Target, NAD-dependent glyceraldehyde-3-phosphate dehydrogenase from Flavobacteriaceae: MIHVAINGFGRIGRRVFRLLQDHQNIKVVAINDLADTKTLSHLLKYDSVHGRFNGEVSSDENHIIVNNEKVTLLNENHPKLIDWAPFKVDYVIESTGKFKTIPELEFHLKNGANHVILSVPPIEDDIKL

Starting minibinder: DDDEYRLVLFEAEGDADDPEAVLALRGIRVLQPLAPGETVEEAAAKLEREFGAPVRPRRFRSN

A model of the two together, with the target as the first chain:
């Protein structure tokens, strides 16, 4: 079972979430976004860009519930503040569009994720080969 | 130079013509540190098994 977290649940993050539902060996364990669970659940269900989500979506105070599986919502505004360790995250998908430098993305690694997947190419060539 | 910290950016080969596949773990960039004593080649091989696709290092930070 591959554990995935998503930082940013906008159009990109919701698209990624939908695509991952088709892979039985992948579980989204946590999402970080500044909006609350009710708002994000509604956007996931009724996203005008991607159409209506075909699964069951509900929420409680700290979770988005998709097809009876809970996804924990975190509400941190910077990667340096997000604690991924409790969720045993294999991959975090950085999908906010806000954190594009390697030092910013590296906080996900320092804070418990094993890998960071970049949704866009990073800015600057601060890593030499 | 920093101590044994080695940060590498890997690119998994995939079909860039499918933007959903790119966002969903195919044809994407993975940032990760090397484990102590791990070579770039060993880390790439693990990712290749995970993604089922060839993986090439693009960048890494060395001591």
């Amino acid at each position: 079972m591959i554990h995935v977290a998503i930082n940013g649940f906008g159009r990109i993050g919701r698209r990624v979430f939908r695509l991952l539902q088709d892979h039985q060996n992948i579980k989204v364990v946590a999402i970080n976004d500044l909006a609350d669970t009710k708002t994000l659940s509604h956007l996931l269900k009724y996203d005008s860009v991607h159409g209506r989500f075909n699964g069951e979506v509900s929420s409680d105070e700290n979770h988005i519930i998709v097809n009876n599986e809970k996804v924990t919502l975190l509400n941190e505004n910077h990667p340096k503040l997000i604690d991924w360790a409790p969720f045993k995250v294999d991959y975090v998908i950085e999908s906010t569009g806000k954190f594009k430098t390697i030092p910013e993305l590296e906080f996900h690694l320092k804070n418990g994720a094993n890998h960071v997947i970049l949704s866009v190419p990073p800015i600057e060539d601060d890593i030499k080969l | 130079d920093d101590d044994e910290y080695r940060l590498v950016l890997f690119e998994a080969e995939g079909d860039a013509d499918d933007p959903e596949a790119v966002l969903a773990l195919r044809g994407i960039r993975v940032l990760q540190p090397l484990a102590p004593g791990e070579t770039v080649e060993e880390a790439a091989a693990k990712l290749e098994r995970e993604f089922g696709a060839p993986v090439r290092p693009r960048r890494f930070r060395s001591n």

All structures and binding effects described here are computational predictions, not measurements.

## Mutant 1

L31→F/R61→F puts aromatic rings on the binder's second and third strands. The starting design, which is the first reference, has no reliable docking position, so neither old residue has known partners. Predicted affinity decreases. The mutant also fails to dock convincingly, leaving no contacts to explain the result.

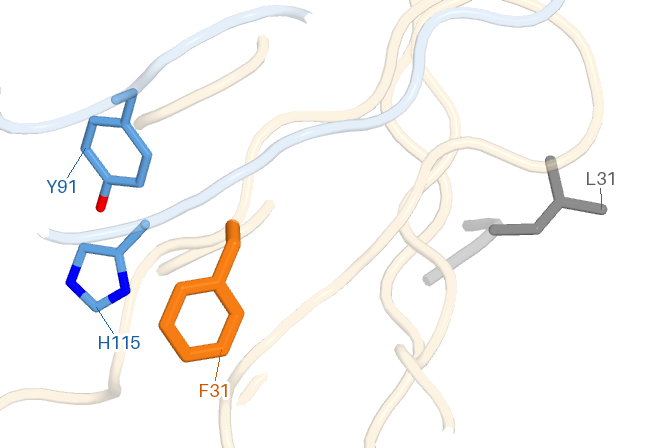
L31→F near target Y91 and H115, with the old binder overlaid on the new pose; old side chains are gray, new ones orange and target residues blue. Only one of the repeated predictions is pictured each time, with dashes for its possible hydrogen bonds; only those that persist from model to model count as bonds in the text.

## Mutant 2

P33→Y/R59→L changes the same two strands, again with no dependable contacts to start from. Predicted affinity increases greatly, and this mutant becomes the reference. The binder now docks in a defined way: its Y33 hydrogen-bonds to target E106 and rests against E106 and L109, while its L59 only grazes target I127. Tyrosine plausibly suits this helix surface by offering a hydroxyl to the carboxylate and a ring to the leucine, though the two substitutions are not separated.

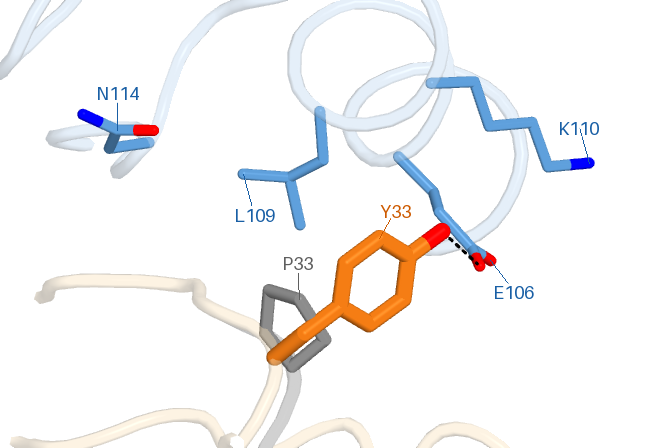
P33→Y with target E106, L109, K110 and N114.

## Mutant 3

In R29→W/F60→D, the outgoing arginine shares a backbone hydrogen bond with target L118 and lies against L118 and P121; the phenylalanine touches target L129. Predicted affinity is essentially unchanged, and the reference stays. W29 keeps the arginine's contacts and adds target V120, while D60 has no lasting partner. The pose shifts, binder R61 forms a salt bridge with target D125, and binder L9 leaves target L118. Gains and losses may cancel, and a backbone bond needs no particular side chain.

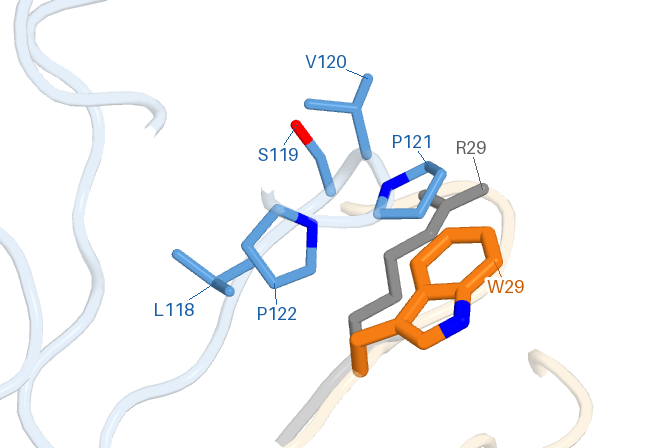
R29→W with the target segment from L118 to P122.

## Mutant 4

E20→R/L23→E alters a binder loop in which E20 has no stable contact and L23 touches target V16. The predicted effect is neutral, so neither substitution is kept. R20 settles against target L19, and E23 forms a salt bridge with target R15. These new interactions perhaps just repay the lost hydrophobic contact.

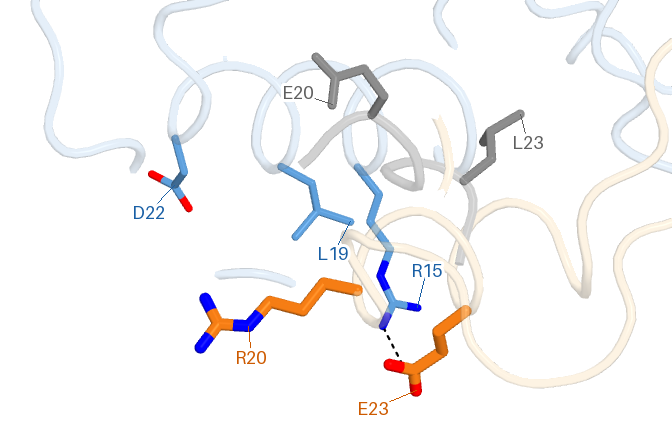
L23→E/E20→R with target R15, L19 and D22, the old binder overlaid on the new pose.

## Mutant 5

D3→R/A24→P replaces two loop residues, neither in sustained contact with the target. The predicted effect is positive, and both substitutions enter the reference. P24 now sits against target L19, while R3 stays unengaged. Proline may supply a nonpolar surface and stiffen the loop, but a contribution from the charge reversal cannot be excluded.

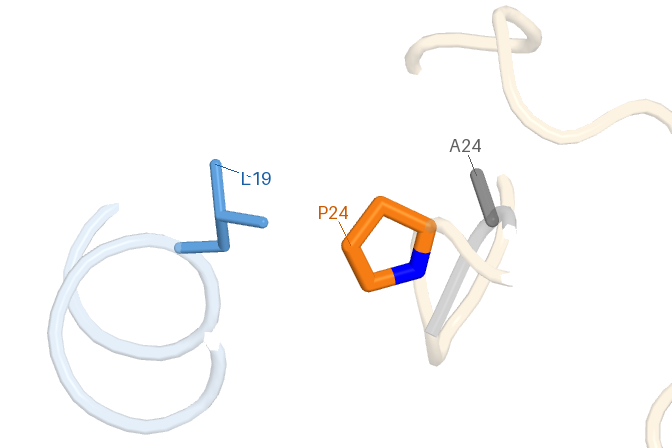
A24→P beside target L19.

## Mutant 6

L9→M/R61→F removes a first-strand leucine that lies against target L118 and P122, and an arginine that forms a salt bridge with target E106. Predicted affinity decreases. M9 only brushes target I102 and L118, and F61 meets I102. Looser packing, the missing charge pair or both could be responsible.

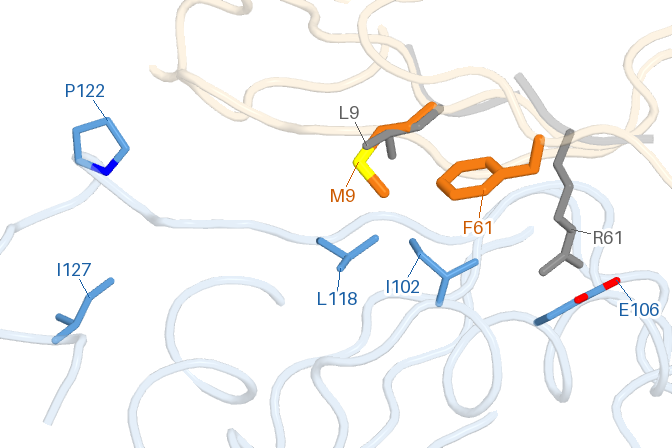
L9→M/R61→F with target I102, E106, L118, P122 and I127.

## Mutant 7

Y33→L/R58→N exchanges the tyrosine that hydrogen-bonds to target E106 and covers L109, along with an arginine in marginal contact with target L129. The predicted effect is strongly negative. L33 retains only L109, and N58 loses touch with the target. Leucine cannot donate a side-chain hydrogen bond, which probably explains part of the loss.

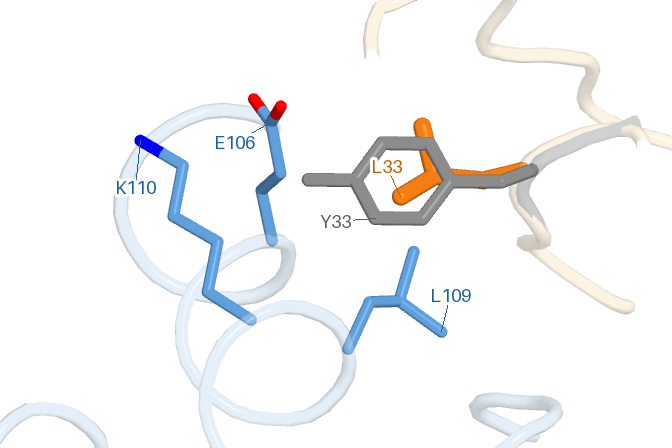
Y33→L with target E106, L109 and K110.

## Mutant 8

For L7→A/E20→M, the old leucine lightly touches target I102, E106 and L109, and the glutamate has no regular partner. Predicted affinity falls sharply. A7 contacts E106, and M20 remains free. Binder V22 gains target L19 and binder F60 gains I102 and E124, but binder L47 leaves target Y91 and the R61 salt bridge breaks. L7 may support the binder's seating more than its light contacts suggest.

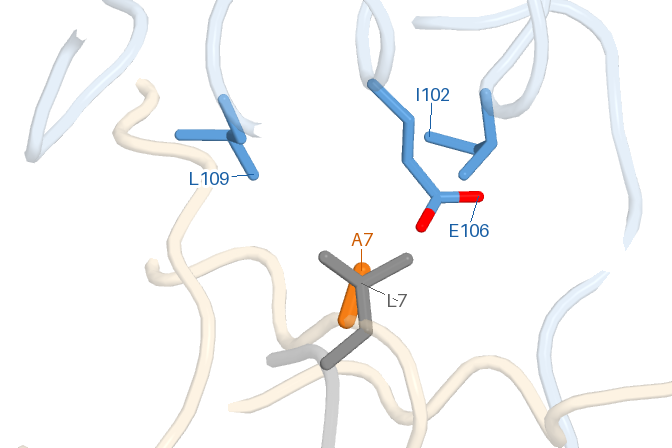
L7→A with target I102, E106 and L109.

## Mutant 9

V22→W/L23→I acts on neighboring loop residues that touch target I26 and I117, respectively. There is no appreciable change in predicted affinity, and the reference stands. W22 spreads across target L20, H23, I26, Y91 and I117, while I23 keeps I117. Binder F60 reaches target I102, and binder S62 and N63 hydrogen-bond to target E106 as R61 lets go of it. Broader contact alone apparently brings no net benefit.

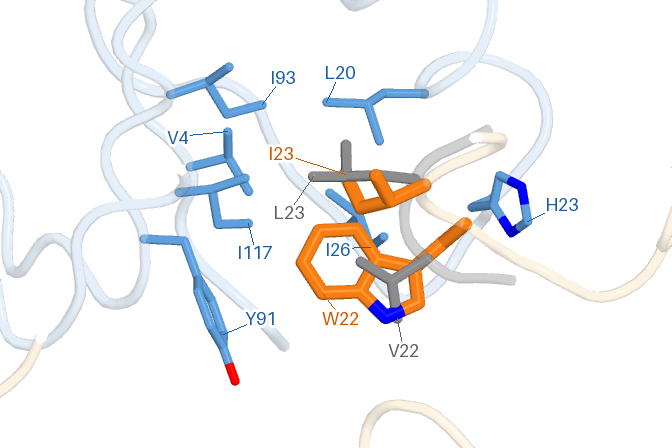
V22→W/L23→I with target V4, L20, H23, I26, Y91, I93 and I117.

## Mutant 10

Y33→A/P57→E removes the tyrosine's contacts with target E106 and L109 and replaces a proline that skims target L129. The predicted effect is negative. A33 scarcely reaches L109, and E57 finds no partner. Alanine has neither ring nor hydroxyl, a likely cost, although the proline substitution may also matter.

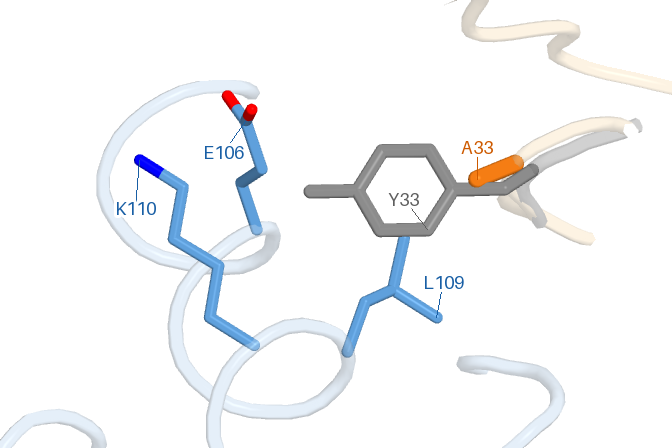
Y33→A with target E106, L109 and K110.

## Mutant 11

L23→V/E50→Q shortens a leucine resting on target I117 and neutralizes a glutamate in the binder's helix that hydrogen-bonds to target Y91. Predicted affinity goes down. Q50 preserves the hydrogen bond, but V23 only grazes target I117 and S119. Binder L47 loses Y91 and the R61 salt bridge opens, while binder F60 and S62 pick up target I102 and E106. Valine may be too short to fill the leucine's place.

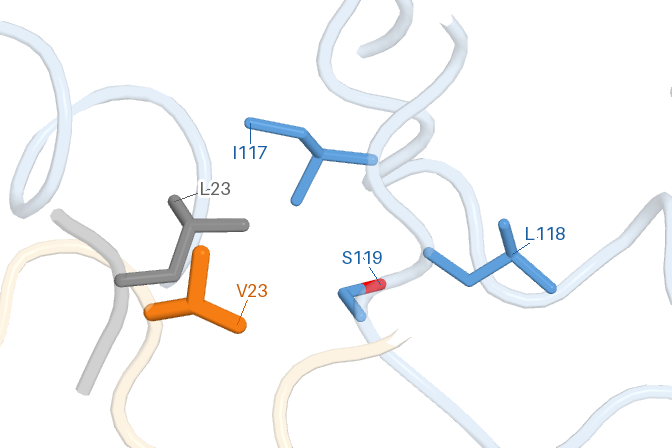
L23→V with target I117, L118 and S119, the old binder overlaid on the new pose.

## Mutant 12

P24→Q/L47→F replaces the proline against target L19 and the helix leucine against target Y91. The result is a decrease in predicted affinity. Q24 disengages, F47 meets target H115 instead, and the pose shifts. Binder F60, S62 and N63 gain target I102, E106 and K110, respectively, while R61 loses its salt bridge. Those gains seem not to make up for the two original nonpolar contacts.

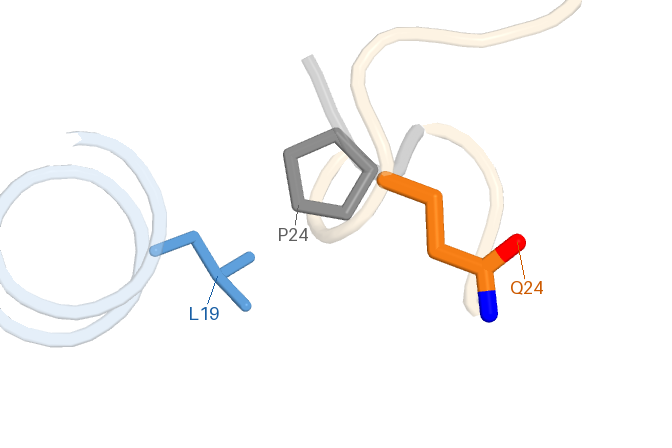
P24→Q beside target L19.

## Mutant 13

Y33→F/R61→H changes two binder residues that engage target E106, the tyrosine by a hydrogen bond and the arginine by a salt bridge. Predicted affinity decreases steeply, and the binder no longer docks reliably. Phenylalanine keeps the ring but lacks the hydroxyl, and histidine is shorter than arginine and mostly uncharged. Giving up both polar links at once is a plausible cause.

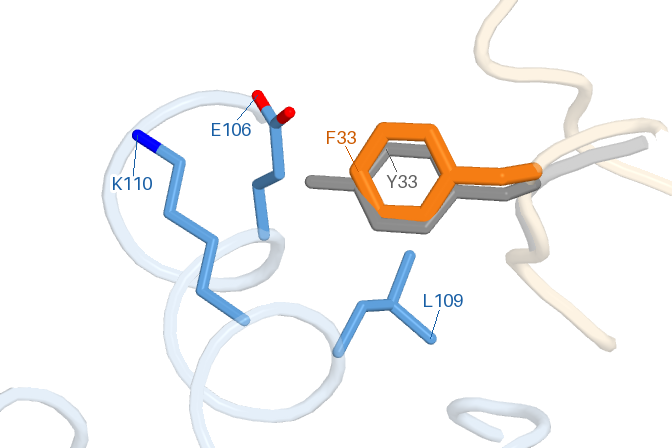
Y33→F with target E106, L109 and K110, the mutant overlaid on the reference pose.

## Mutant 14

E20→G/F51→I swaps an unengaged loop glutamate and a helix phenylalanine that touches target Y91. Predicted affinity holds about level, and the reference is retained. Neither new residue makes a persistent contact, and binder R61 loses its salt bridge to target E106. The contacts do not explain this tolerance, but neither lost interaction appears essential here.

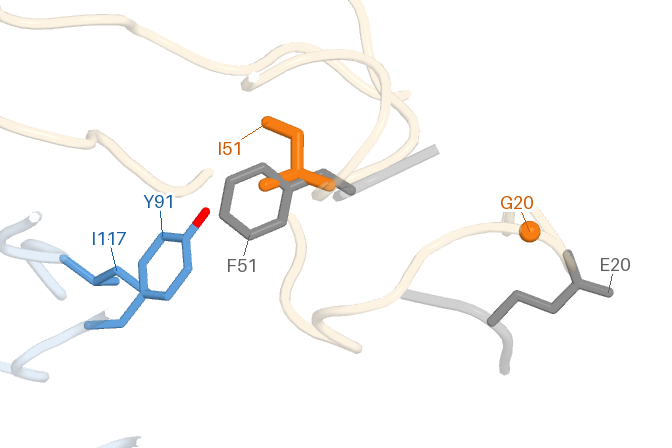
F51→I/E20→G with target Y91 and I117.

## Mutant 15

In V22→P/I28→V, the loop valine lies against target I26 and the second-strand isoleucine only just reaches target I117. Predicted affinity increases, making this the new reference. P22 lightly touches target I2, H23 and I26, V28 sits more fully against I117, and binder L23 gains target I2. A stiffer loop and a smaller strand residue may together let the surfaces fit more closely.

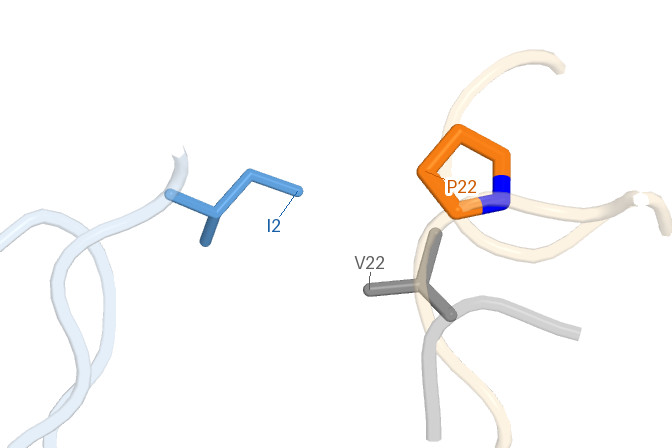
V22→P near target I2, the old binder overlaid on the new pose.

## Mutant 16

L23→R/F60→L replaces a leucine now resting on target I2 and Y91, and the phenylalanine on target L129. A large negative effect is predicted. R23 has no stable partner, L60 moves to target I102, and the pose shifts, taking binder P24 away from target L19, L20 and H23. An unpaired charge probably suits this nonpolar patch poorly; the glutamate tolerated here in mutant 4 had found a salt bridge.

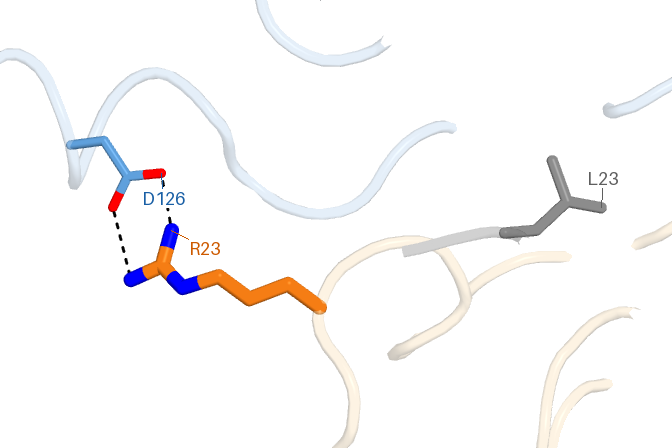
L23→R near target D126, the old binder overlaid on the new pose.

## Mutant 17

Y33→L/E50→M takes away two hydrogen-bonding side chains: the tyrosine at target E106 and L109, and the glutamate at target Y91. Predicted affinity declines. L33 makes only faint contact with L109, while M50 lies against target I2 and Y91, and binder L23 loses I2. Nonpolar contact seems not to replace the two bonds.

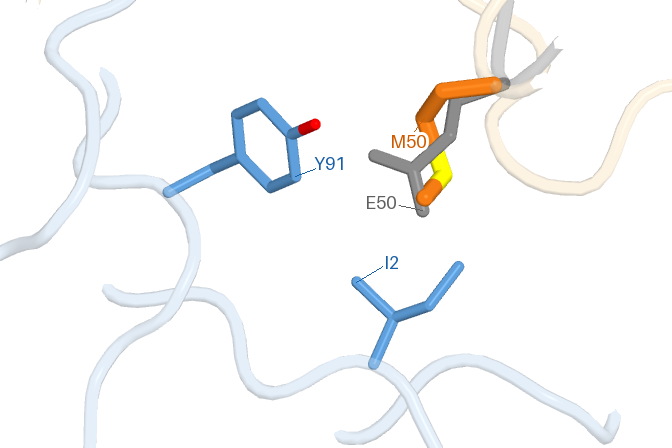
E50→M with target I2 and Y91.

## Mutant 18

F51→R/F60→H replaces one phenylalanine against target Y91 and I117 and another against target L129. The predicted effect is large and negative. Neither new side chain holds a contact, and binder L23 and P24 lose target I2 and L19, respectively. Since position 60 accepted aspartate in mutant 3, a charge at position 51 is the likelier problem, though it is not tested alone.

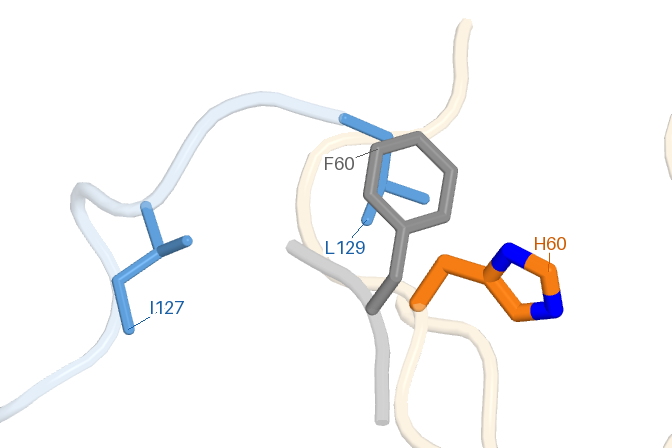
F60→H with target I127 and L129.

## Mutant 19

V28→I/F51→Y enlarges two residues that touch target I117, the phenylalanine also touching Y91. Predicted affinity drops substantially. I28 keeps I117, but Y51 disengages. Binder L23 loses target I2 and Y91 and binder P24 loses target L20, while binder L9 and F60 gain target L118 and I102. The added hydroxyl and methyl group may crowd this region and displace the loop.

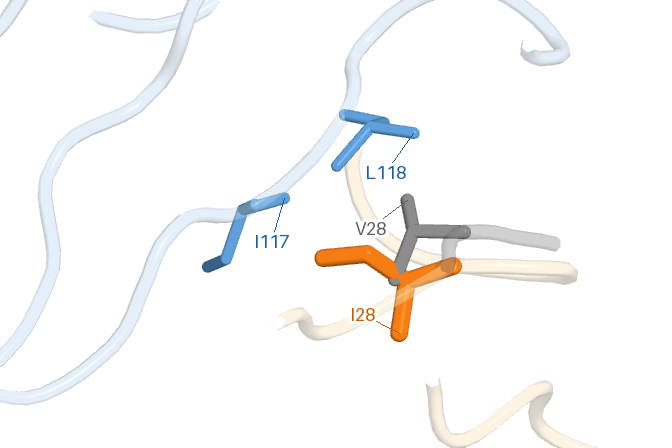
V28→I with target I117 and L118.

## What the predictions favor

The best design is mutant 15, which carries D3→R/V22→P/A24→P/I28→V/P33→Y/R59→L. It has a confidently modelled interface and far higher predicted affinity than the start.

Final sequence: DDREYRLVLFEAEGDADDPEAPLPLRGVRVLQYLAPGETVEEAAAKLEREFGAPVRPRLFRSN

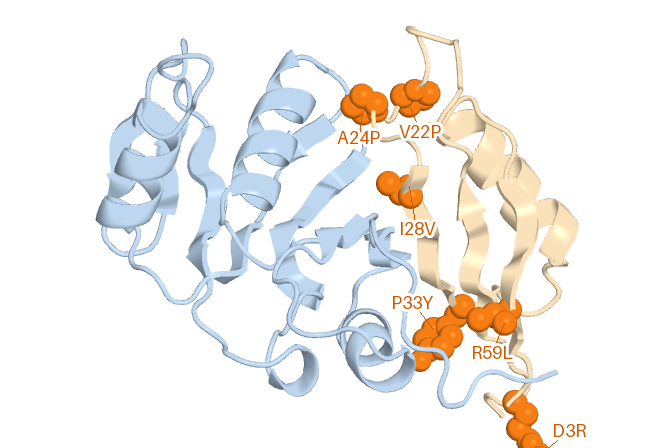
The whole final complex, with the target pale blue, the binder pale orange and side chains that differ from the start as orange spheres.

The predictions favor a binder strand paired with the target's, through backbone hydrogen bonds from binder R29 to target L118 and binder L31 to target V116. Along that strand, compact V28 meets target I117, V30 and Q32 meet target H115, and L31 fits against target I102, L105 and L109. Tyrosine is preferred at binder position 33, where it both hydrogen-bonds to target E106 and covers L109. Every mutant replacing it lowers predicted affinity, although each carries a second substitution. The salt bridge from binder R61 to E106 appears more dispensable.

The target surface around I2, L19, L20, Y91 and I117 favors moderately sized nonpolar residues: binder L23, L47 and F51, with prolines at 22 and 24. Binder E50 adds a hydrogen bond to target Y91. On the binder's first strand, leucines at 7 and 9 are worth keeping.

Changes to avoid, on the evidence of paired substitutions, are losing the hydroxyl at binder position 33, shrinking L7, putting arginine or valine at 23, and putting arginine or tyrosine at 51. Extra contacts, such as those from tryptophan at 22 or 29, bring no predicted gain in the combinations tried.